A tyrosine, the only aromatic residue at the binding site, sat among charged side chains on a mostly helical face of the target, the MTTase N-terminal domain of the ribosomal protein uS12 methylthiotransferase RimO from Flavobacterium psychrophilum.

Target sequence: NKINVITLGCSKNVYDSEVLMGQLKASGKNVVHEEEGNIVVINTCGFIDNAKAESVNTILEYADKKERGLVDKVFVTGCLSERYRPDLEKEIPNVDQYFGTTELPALLKALGADYR

Starting minibinder, 79 residues: SAEEEYRRNAKRLRKLARIMVALAMKEWRLAIENGESREAIMRAIRAVDRTIPKYLREMKAYMGGEASTKEQLLDYVNQ

Backbone model:
């Protein structure tokens, strides 16, 4: 499995993605940043309207790819996911799991890794 | 194919528009429920008023075959 981490929005999300990728690499996972992989993690931003739109559009793009069999799993995290999880689950239900900003250990476990 | 890509992008734009309107409406409801200031509630109302015509315009343009790339769609969003 190859885990593709996609970072949207601001510099804080870059830091959060770097922490996530570091934990995945420490657990021996094959991790790439914004390159092709069969498992996708979308780190979303919901602070301003254009970041919300970019994040929702990206989730929709990868949900479509999953529907078509082009990626195997899609996970969503970040502040958009934190604030709008119920709405996103209703509108885009084929995402494998949505996580909030405080759920890094749960996200790592879903990816087959341990929080360190 | 180019035609298959066009239809996928059109479907995605429609769903993006629906979701963005739904989120703006949620922010309006939450501002009222949380007892936020009159100014905050008015900002939420104005966001709904901006969102509906923005995505309607983008859907009309895309269905007319004018915009077909991610870059063009993102330009519409950033207006």
């Amino acid at each position: 499995n190859k885990i593709n981490v996609i970072t949207l929005g601001c510099s804080k999300n870059v830091y959060d993605s770097e922490v996530l990728m570091g934990q995945l690499k420490a657990s021996g996972k094959n991790v790439v940043h914004e390159e092709e992989g069969n498992i996708v993690v979308i780190n979303t931003c919901g602070f301003i309207d254009n970041a919300k739109a970019e994040s929702v559009n990206t989730i929709l793009e990868y949900a479509d790819k999953k529907e078509r069999g082009l990626v195997d799993k899609v996970f969503v995290t970040g502040c958009l996911s934190e604030r709008y999880r119920p709405d996103l689950e209703k509108e885009i239900p084929n995402v494998d799991q949505y996580f909030g900003t405080t759920e890094l250990p749960a996200l790592l476990k879903a990816l087959g890794a341990d929080y360190r | 194919s180019a035609e298959e890509e066009y239809r996928r992008n059109a479907k995605r734009l429609r769903k993006l528009a629906r979701i963005m309107v739904a989120l703006a409406m949620k922010e309006w409801r939450l501002a009222i429920e949380n007892g936020e200031s009159r100014e905050a509630i008015m900002r939420a109302i104005r966001a709904v008023d901006r969102t509906i015509p923005k995505y309607l315009r983008e859907m009309k343009a895309y269905m007319g075959g004018e915009a077909s790339t991610k870059e063009q769609l993102l330009d519409y969003v950033n207006q």

That tyrosine was the target's Tyr84. The binder's first helix ran from it across the target's hydrophobic Val56, Leu60 and Ile92 toward Glu61 and Arg68. Every structure and binding effect here was computed, so take them as plausible estimates rather than measurements. Each trial put one mutation into the parent sequence, meaning the best design up to that point.

Trial 1 was R12Y, in helix 1. The binder's Arg12 had hydrogen-bonded to the target's Asn57 and rested against Leu60 and Glu61. The predicted effect on binding was unfavorable. Tyrosine kept the Asn57 bond and the Leu60 contact but not the Glu61 contact. Elsewhere, binder Leu16 reached target Leu60, while binder Arg8 left target Arg68. A flexible cation probably suited this acidic edge better than a neutral ring.

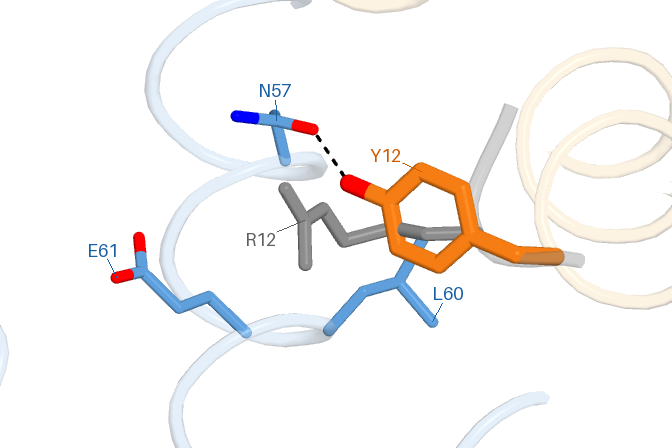
R12Y beside target Asn57, Leu60 and Glu61, with the old side chain in gray, the new one in orange and target residues in blue. Each close-up shows one of several predicted models, with close polar atoms joined by dashes; the text goes by what most predictions agree on, which may be fewer bonds.

Trial 2, E27W, changed a glutamate farther along helix 1 that had formed a salt bridge with target Arg83 and both touched and hydrogen-bonded to Tyr84. Following E27W, the target was predicted to be bound far worse than by the parent sequence. Tryptophan only grazed Arg83. The likely reason was that an indole could replace neither the carboxylate's charge nor its ability to accept a hydrogen bond.

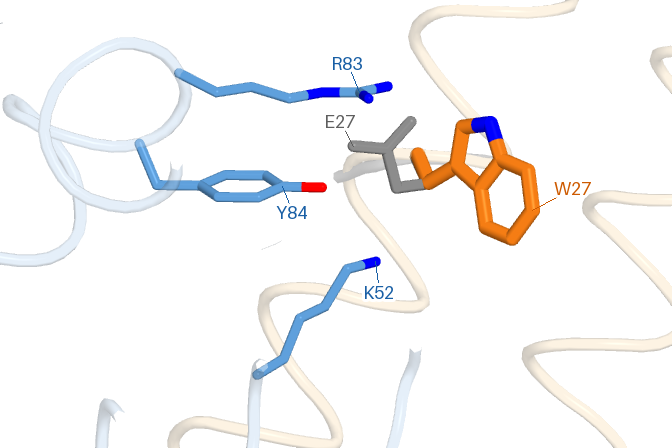
E27W with target Lys52, Arg83 and Tyr84.

Trial 3 was L23R, at a helix 1 leucine that had lain against the target's Tyr84 and Asp87. The binder with L23R was predicted to underperform the parent sequence by a wide margin. The complex could not be modelled with confidence, so there were no reliable new contacts to read. Placing a charge where a hydrophobic side chain had met the tyrosine may have been costly.

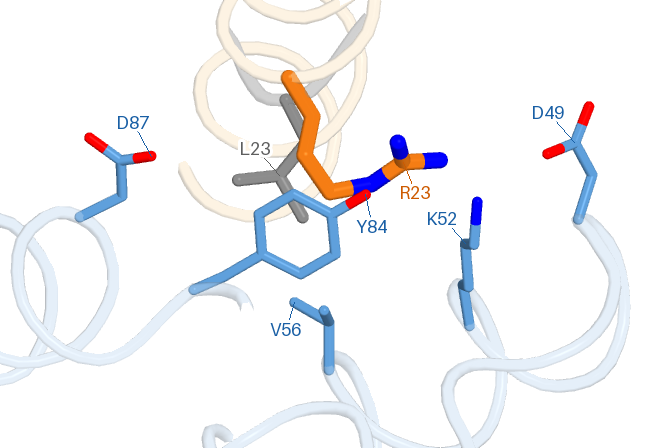
L23R with target Asp49, Lys52, Val56, Tyr84 and Asp87.

Trial 4, N78A, replaced an asparagine in binder helix 3 that had made no lasting contact with the target. The computed outcome was a gain in binding, and N78A was carried forward. Alanine made no consistent contact either, so the interface did not explain the result. Its stronger preference for helices may have steadied the binder.

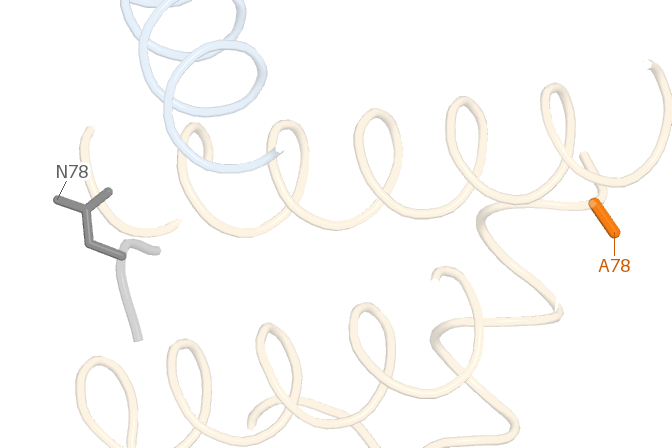
N78A, with the old binder laid onto the new pose and no target residue near enough to draw.

Trial 5 was R8Y. Early in helix 1, binder Arg8 had leaned on target Arg68, despite their like charges. Relative to the parent sequence, now carrying N78A, R8Y was expected to bind worse. Tyrosine lay against target Asp64 instead. Removing an apparent repulsion did not help, perhaps because the arginine's reach and its attraction to nearby acidic residues had outweighed it.

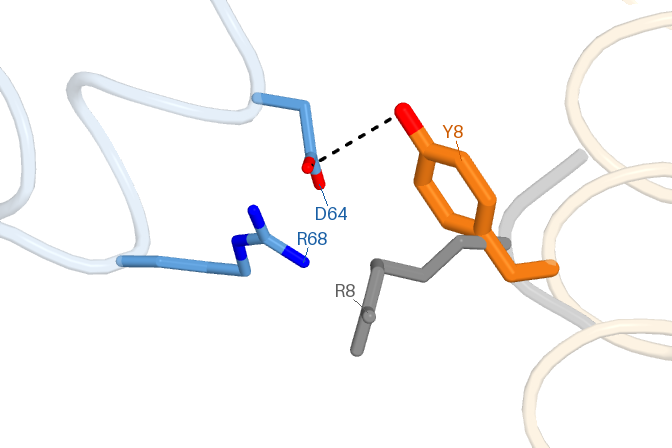
R8Y with target Asp64 and Arg68.

Trial 6 applied R12Y to the N78A background, where binder Arg12 still met the target's Asn57, Leu60 and Glu61. Binding-wise, the variant was predicted to be severely impaired. Tyrosine hydrogen-bonded to Asn57, including its backbone, and touched Leu60 but not Glu61. Binder Leu16 and Leu74 picked up target Leu60 and Asn57 respectively, while binder Arg8 again left target Arg68. The added contacts apparently could not make up for losing the arginine.

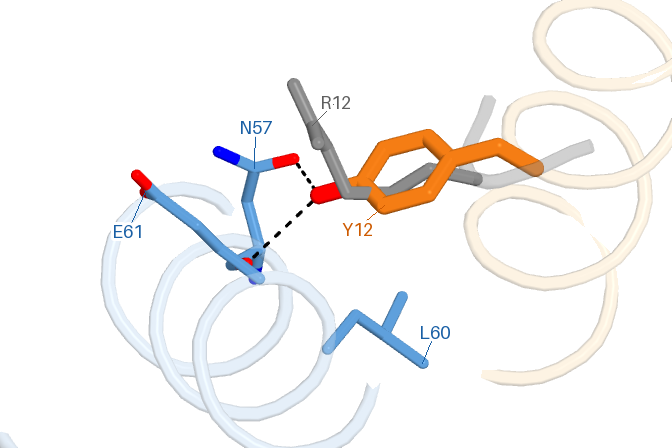
R12Y in trial 6, with target Asn57, Leu60 and Glu61.

Trial 7 was L16Q, in the middle of helix 1, where leucine had nestled against the target's Val56 and Asn57. The modelled effect on binding was strongly unfavorable. Glutamine kept both contacts and added a hydrogen bond to the backbone of target Ala53. That bond probably did not repay the cost of stripping water from an amide in a largely nonpolar spot.

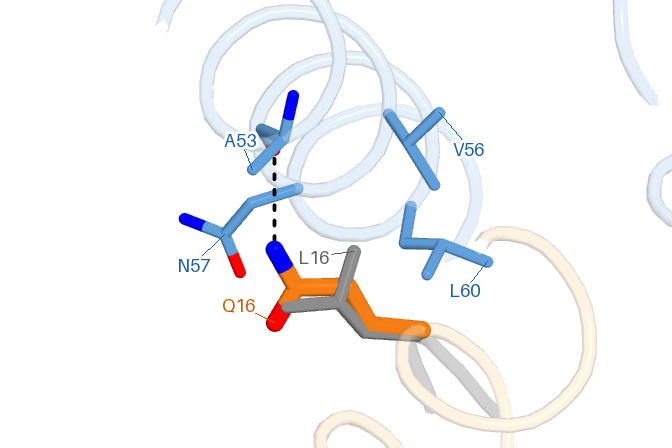
L16Q with target Ala53, Val56, Asn57 and Leu60.

Trial 8, Y55M, changed a tyrosine in binder helix 2 that had only brushed target Ala53. After this mutation, the target was expected to be bound much more weakly than by the parent sequence. Methionine had no persistent contact with the target. So small a change at the interface hardly explained the loss, and the ring may instead have helped hold the binder's helices in position.

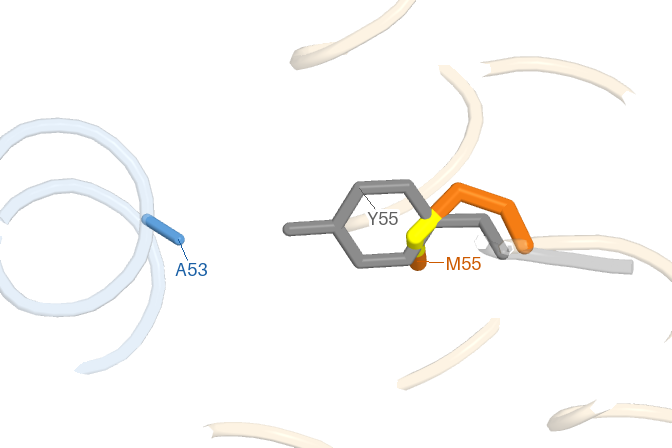
Y55M with target Ala53.

Trial 9 was M20W. On helix 1, binder Met20 had stretched across the target's Lys52, Ala53 and Val56. In the prediction, the binder with M20W fell far short of the parent sequence. Tryptophan touched Asp49 and Lys52 of the target and gave up Ala53 and Val56, although binder Leu16 gained target Leu60. The rigid ring was probably unable to follow the surface as methionine had.

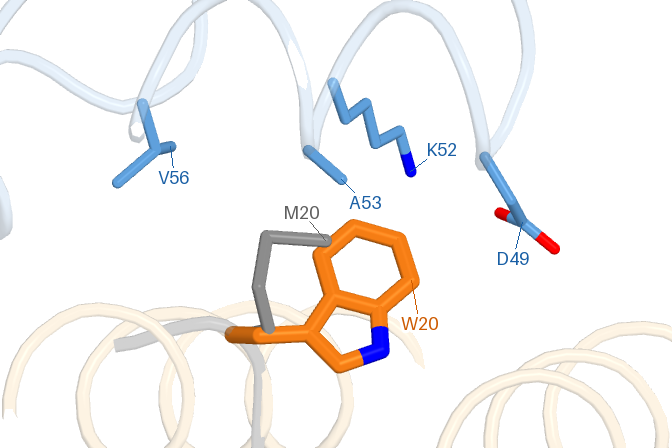
M20W with target Asp49, Lys52, Ala53 and Val56.

Trial 10, R12T, replaced the binder arginine that had spanned target Asn57, Leu60 and Glu61. The predicted outcome was a large loss of binding. Threonine retained only Leu60. It was presumably too short to reach the polar partners, and it offered no positive charge to the acidic surface.

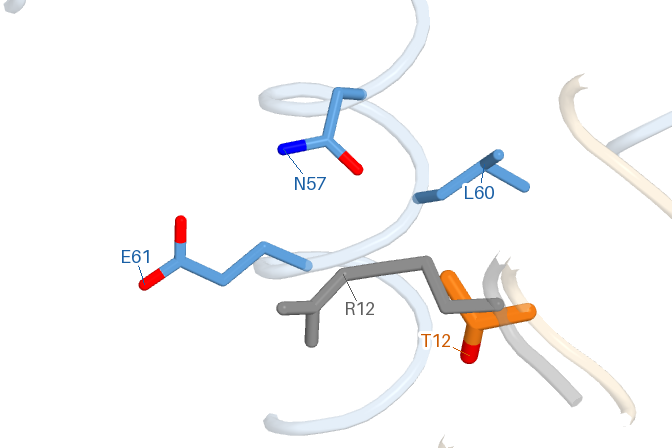
R12T with target Asn57, Leu60 and Glu61.

Trial 11 was R8N, at the binder arginine lying alongside target Arg68. Compared with the parent sequence, R8N was predicted to bind far worse. Asparagine found no stable partner, and binder Arg12 lost its contact with target Glu61. Together with R8Y, this suggested that a long, charged side chain helped seat this end of the helix.

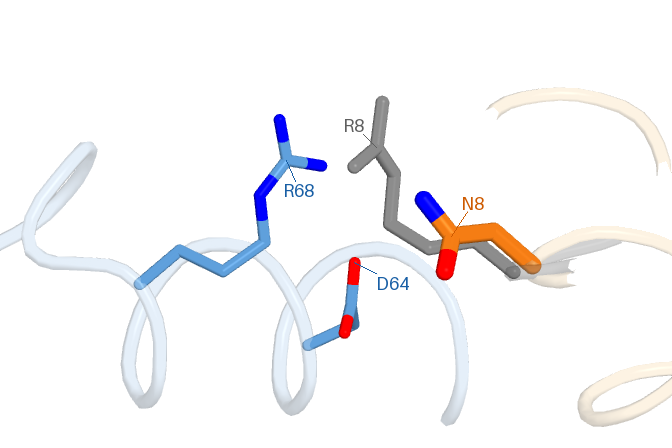
R8N with target Asp64 and Arg68.

Trial 12, R18K, exchanged one basic residue for another in helix 1, where binder Arg18 had formed a salt bridge with target Glu91. In predicted binding, the variant was improved, and R18K joined N78A in the parent sequence. Lysine kept the salt bridge and also settled against Glu91, while binder Lys15 gained its own close contact and salt bridge with that glutamate. The slimmer lysine may have left room for both side chains to engage it.

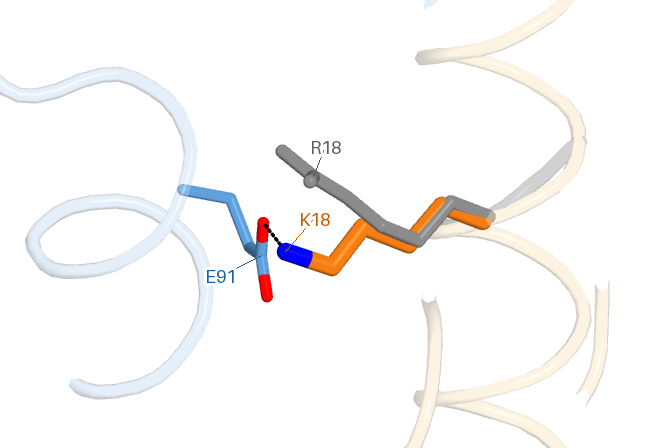
R18K with target Glu91.

Trial 13 tested L23Y on the R18K/N78A parent sequence, again replacing the leucine that had met target Tyr84 and Asp87. The computed effect on binding was very unfavorable. Tyrosine kept those contacts and added the target's Val56 and Leu88. However, binder Met20 came off target Val56, binder Arg12 came off target Glu61, and binder Lys15 lost its salt bridge to target Glu91. The larger ring seemed to gain local contacts by disturbing the fit along the helix.

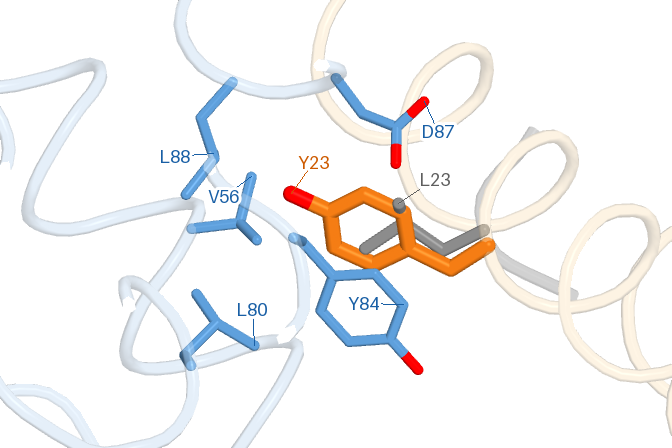
L23Y with target Val56, Leu80, Tyr84, Asp87 and Leu88.

Trial 14 was L16F, at the binder leucine resting on target Val56 and Asn57. Following L16F, the target was predicted to be held far less well than by the parent sequence. Phenylalanine additionally reached target Ala53 and Leu60, and binder Arg8 touched target Asp64, but binder Arg12 lost its hydrogen bond to Asn57. Considering L16Q as well, this position probably needed both leucine's nonpolar character and its moderate size.

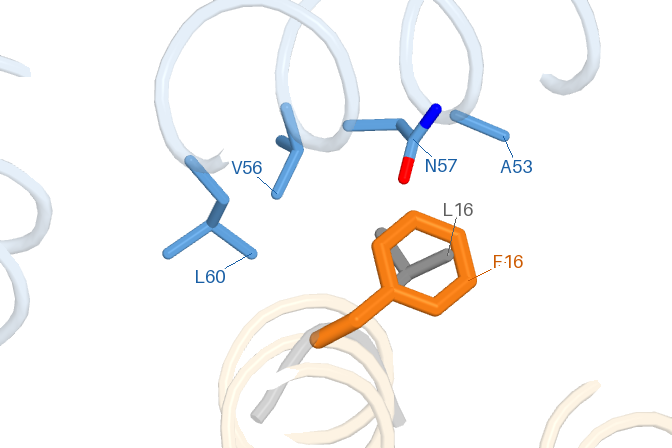
L16F with target Ala53, Val56, Asn57 and Leu60.

Trial 15, V21I, altered a helix 1 valine that had no regular contact with the target. The binder with V21I roughly matched the parent sequence in predicted binding, and the mutation was not kept. Isoleucine also stayed out of the interface, where an extra carbon presumably mattered little.

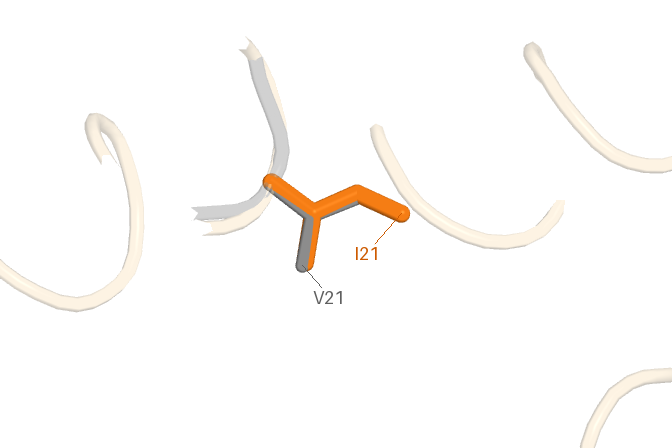
V21I, with no target residue near enough to draw.

Trial 16 was I19H. Binder Ile19, in helix 1, had fitted among the target's Val56, Leu60, Glu91 and Ile92. The modelled outcome was a steep loss of binding. Histidine kept Val56 and Glu91 but lost Leu60 and Ile92. Binder Lys15 also lost its packing, salt bridge and backbone hydrogen bond with Glu91. A flat, polar ring was likely a poor match for this aliphatic patch.

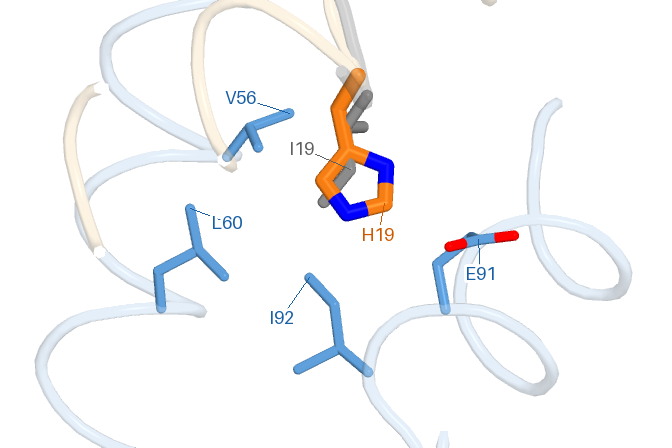
I19H with target Val56, Leu60, Glu91 and Ile92.

Trial 17, I19Y, replaced the same isoleucine amid target Val56, Leu60, Glu91 and Ile92. Relative to the parent sequence, it was expected to bind much worse. Tyrosine preserved all those contacts and hydrogen-bonded to the Glu91 backbone, but binder Lys15 again lost its interactions with that residue. Since both rings had this effect, isoleucine's compact shape probably filled the patch while leaving room for the lysine.

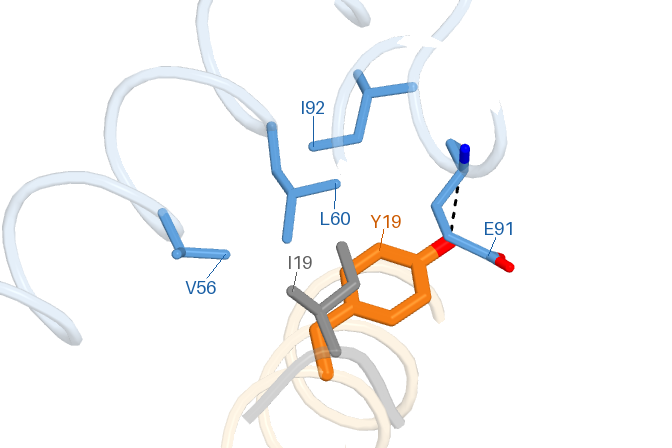
I19Y with target Val56, Leu60, Glu91 and Ile92.

Trial 18 was R12E, reversing the charge of the binder arginine that had bonded to target Asn57 and touched Leu60 and Glu61. Binding-wise, the variant was computed to be heavily impaired. Glutamate lost those contacts and sat near the target's negatively charged Asp64. Binder Arg8 parted from target Arg68, and binder Lys15 lost its packing and salt bridge with target Glu91. Repulsion likely added to the cost of removing the arginine.

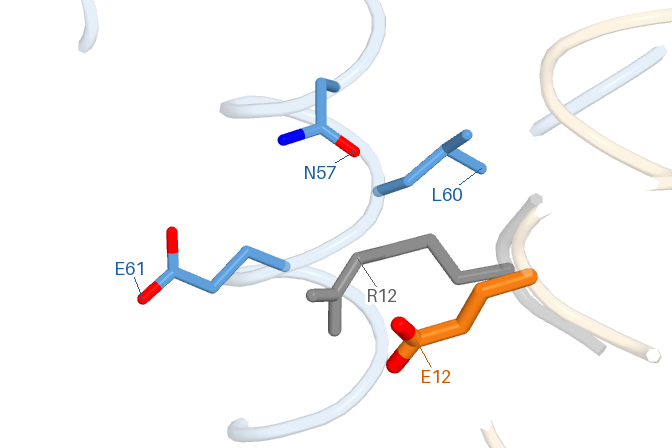
R12E with target Asn57, Leu60 and Glu61.

The best design overall was R18K/N78A, which had a confidently modelled interface and was predicted to bind far better than the starting sequence.

Final sequence: SAEEEYRRNAKRLRKLAKIMVALAMKEWRLAIENGESREAIMRAIRAVDRTIPKYLREMKAYMGGEASTKEQLLDYVAQ

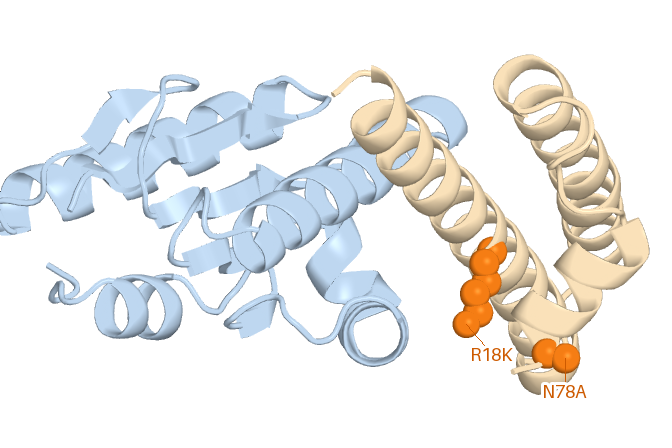
The whole final complex, with the target in pale blue, the binder in pale orange and the side chains changed by R18K/N78A as orange spheres.

For this target, the predictions favored a helix with a row of medium-sized, nonaromatic hydrophobic side chains. Binder Leu16, Ile19 and Met20 covered the surface around target Val56, and binder Leu23 lay against target Tyr84. Polar partners flanked that row: binder Arg12 at target Asn57 and Glu61, binder Lys15 and Lys18 at target Glu91, and binder Glu27 at target Arg83 and Tyr84. Binder Lys26 and Arg50 formed salt bridges with target Asp87 and Asp49 respectively, though neither was varied. At or beyond the edge of the interface, the predictions preferred Arg8, Tyr55 and Ala78 in the binder.

They disfavored aromatic or polar replacements in the hydrophobic row, loss of the carboxylate at binder position 27, and every replacement tried for binder Arg8 or Arg12. Extra contacts or a new hydrogen bond were a poor guide to predicted binding when the side chain making them cost its neighbors their own interactions.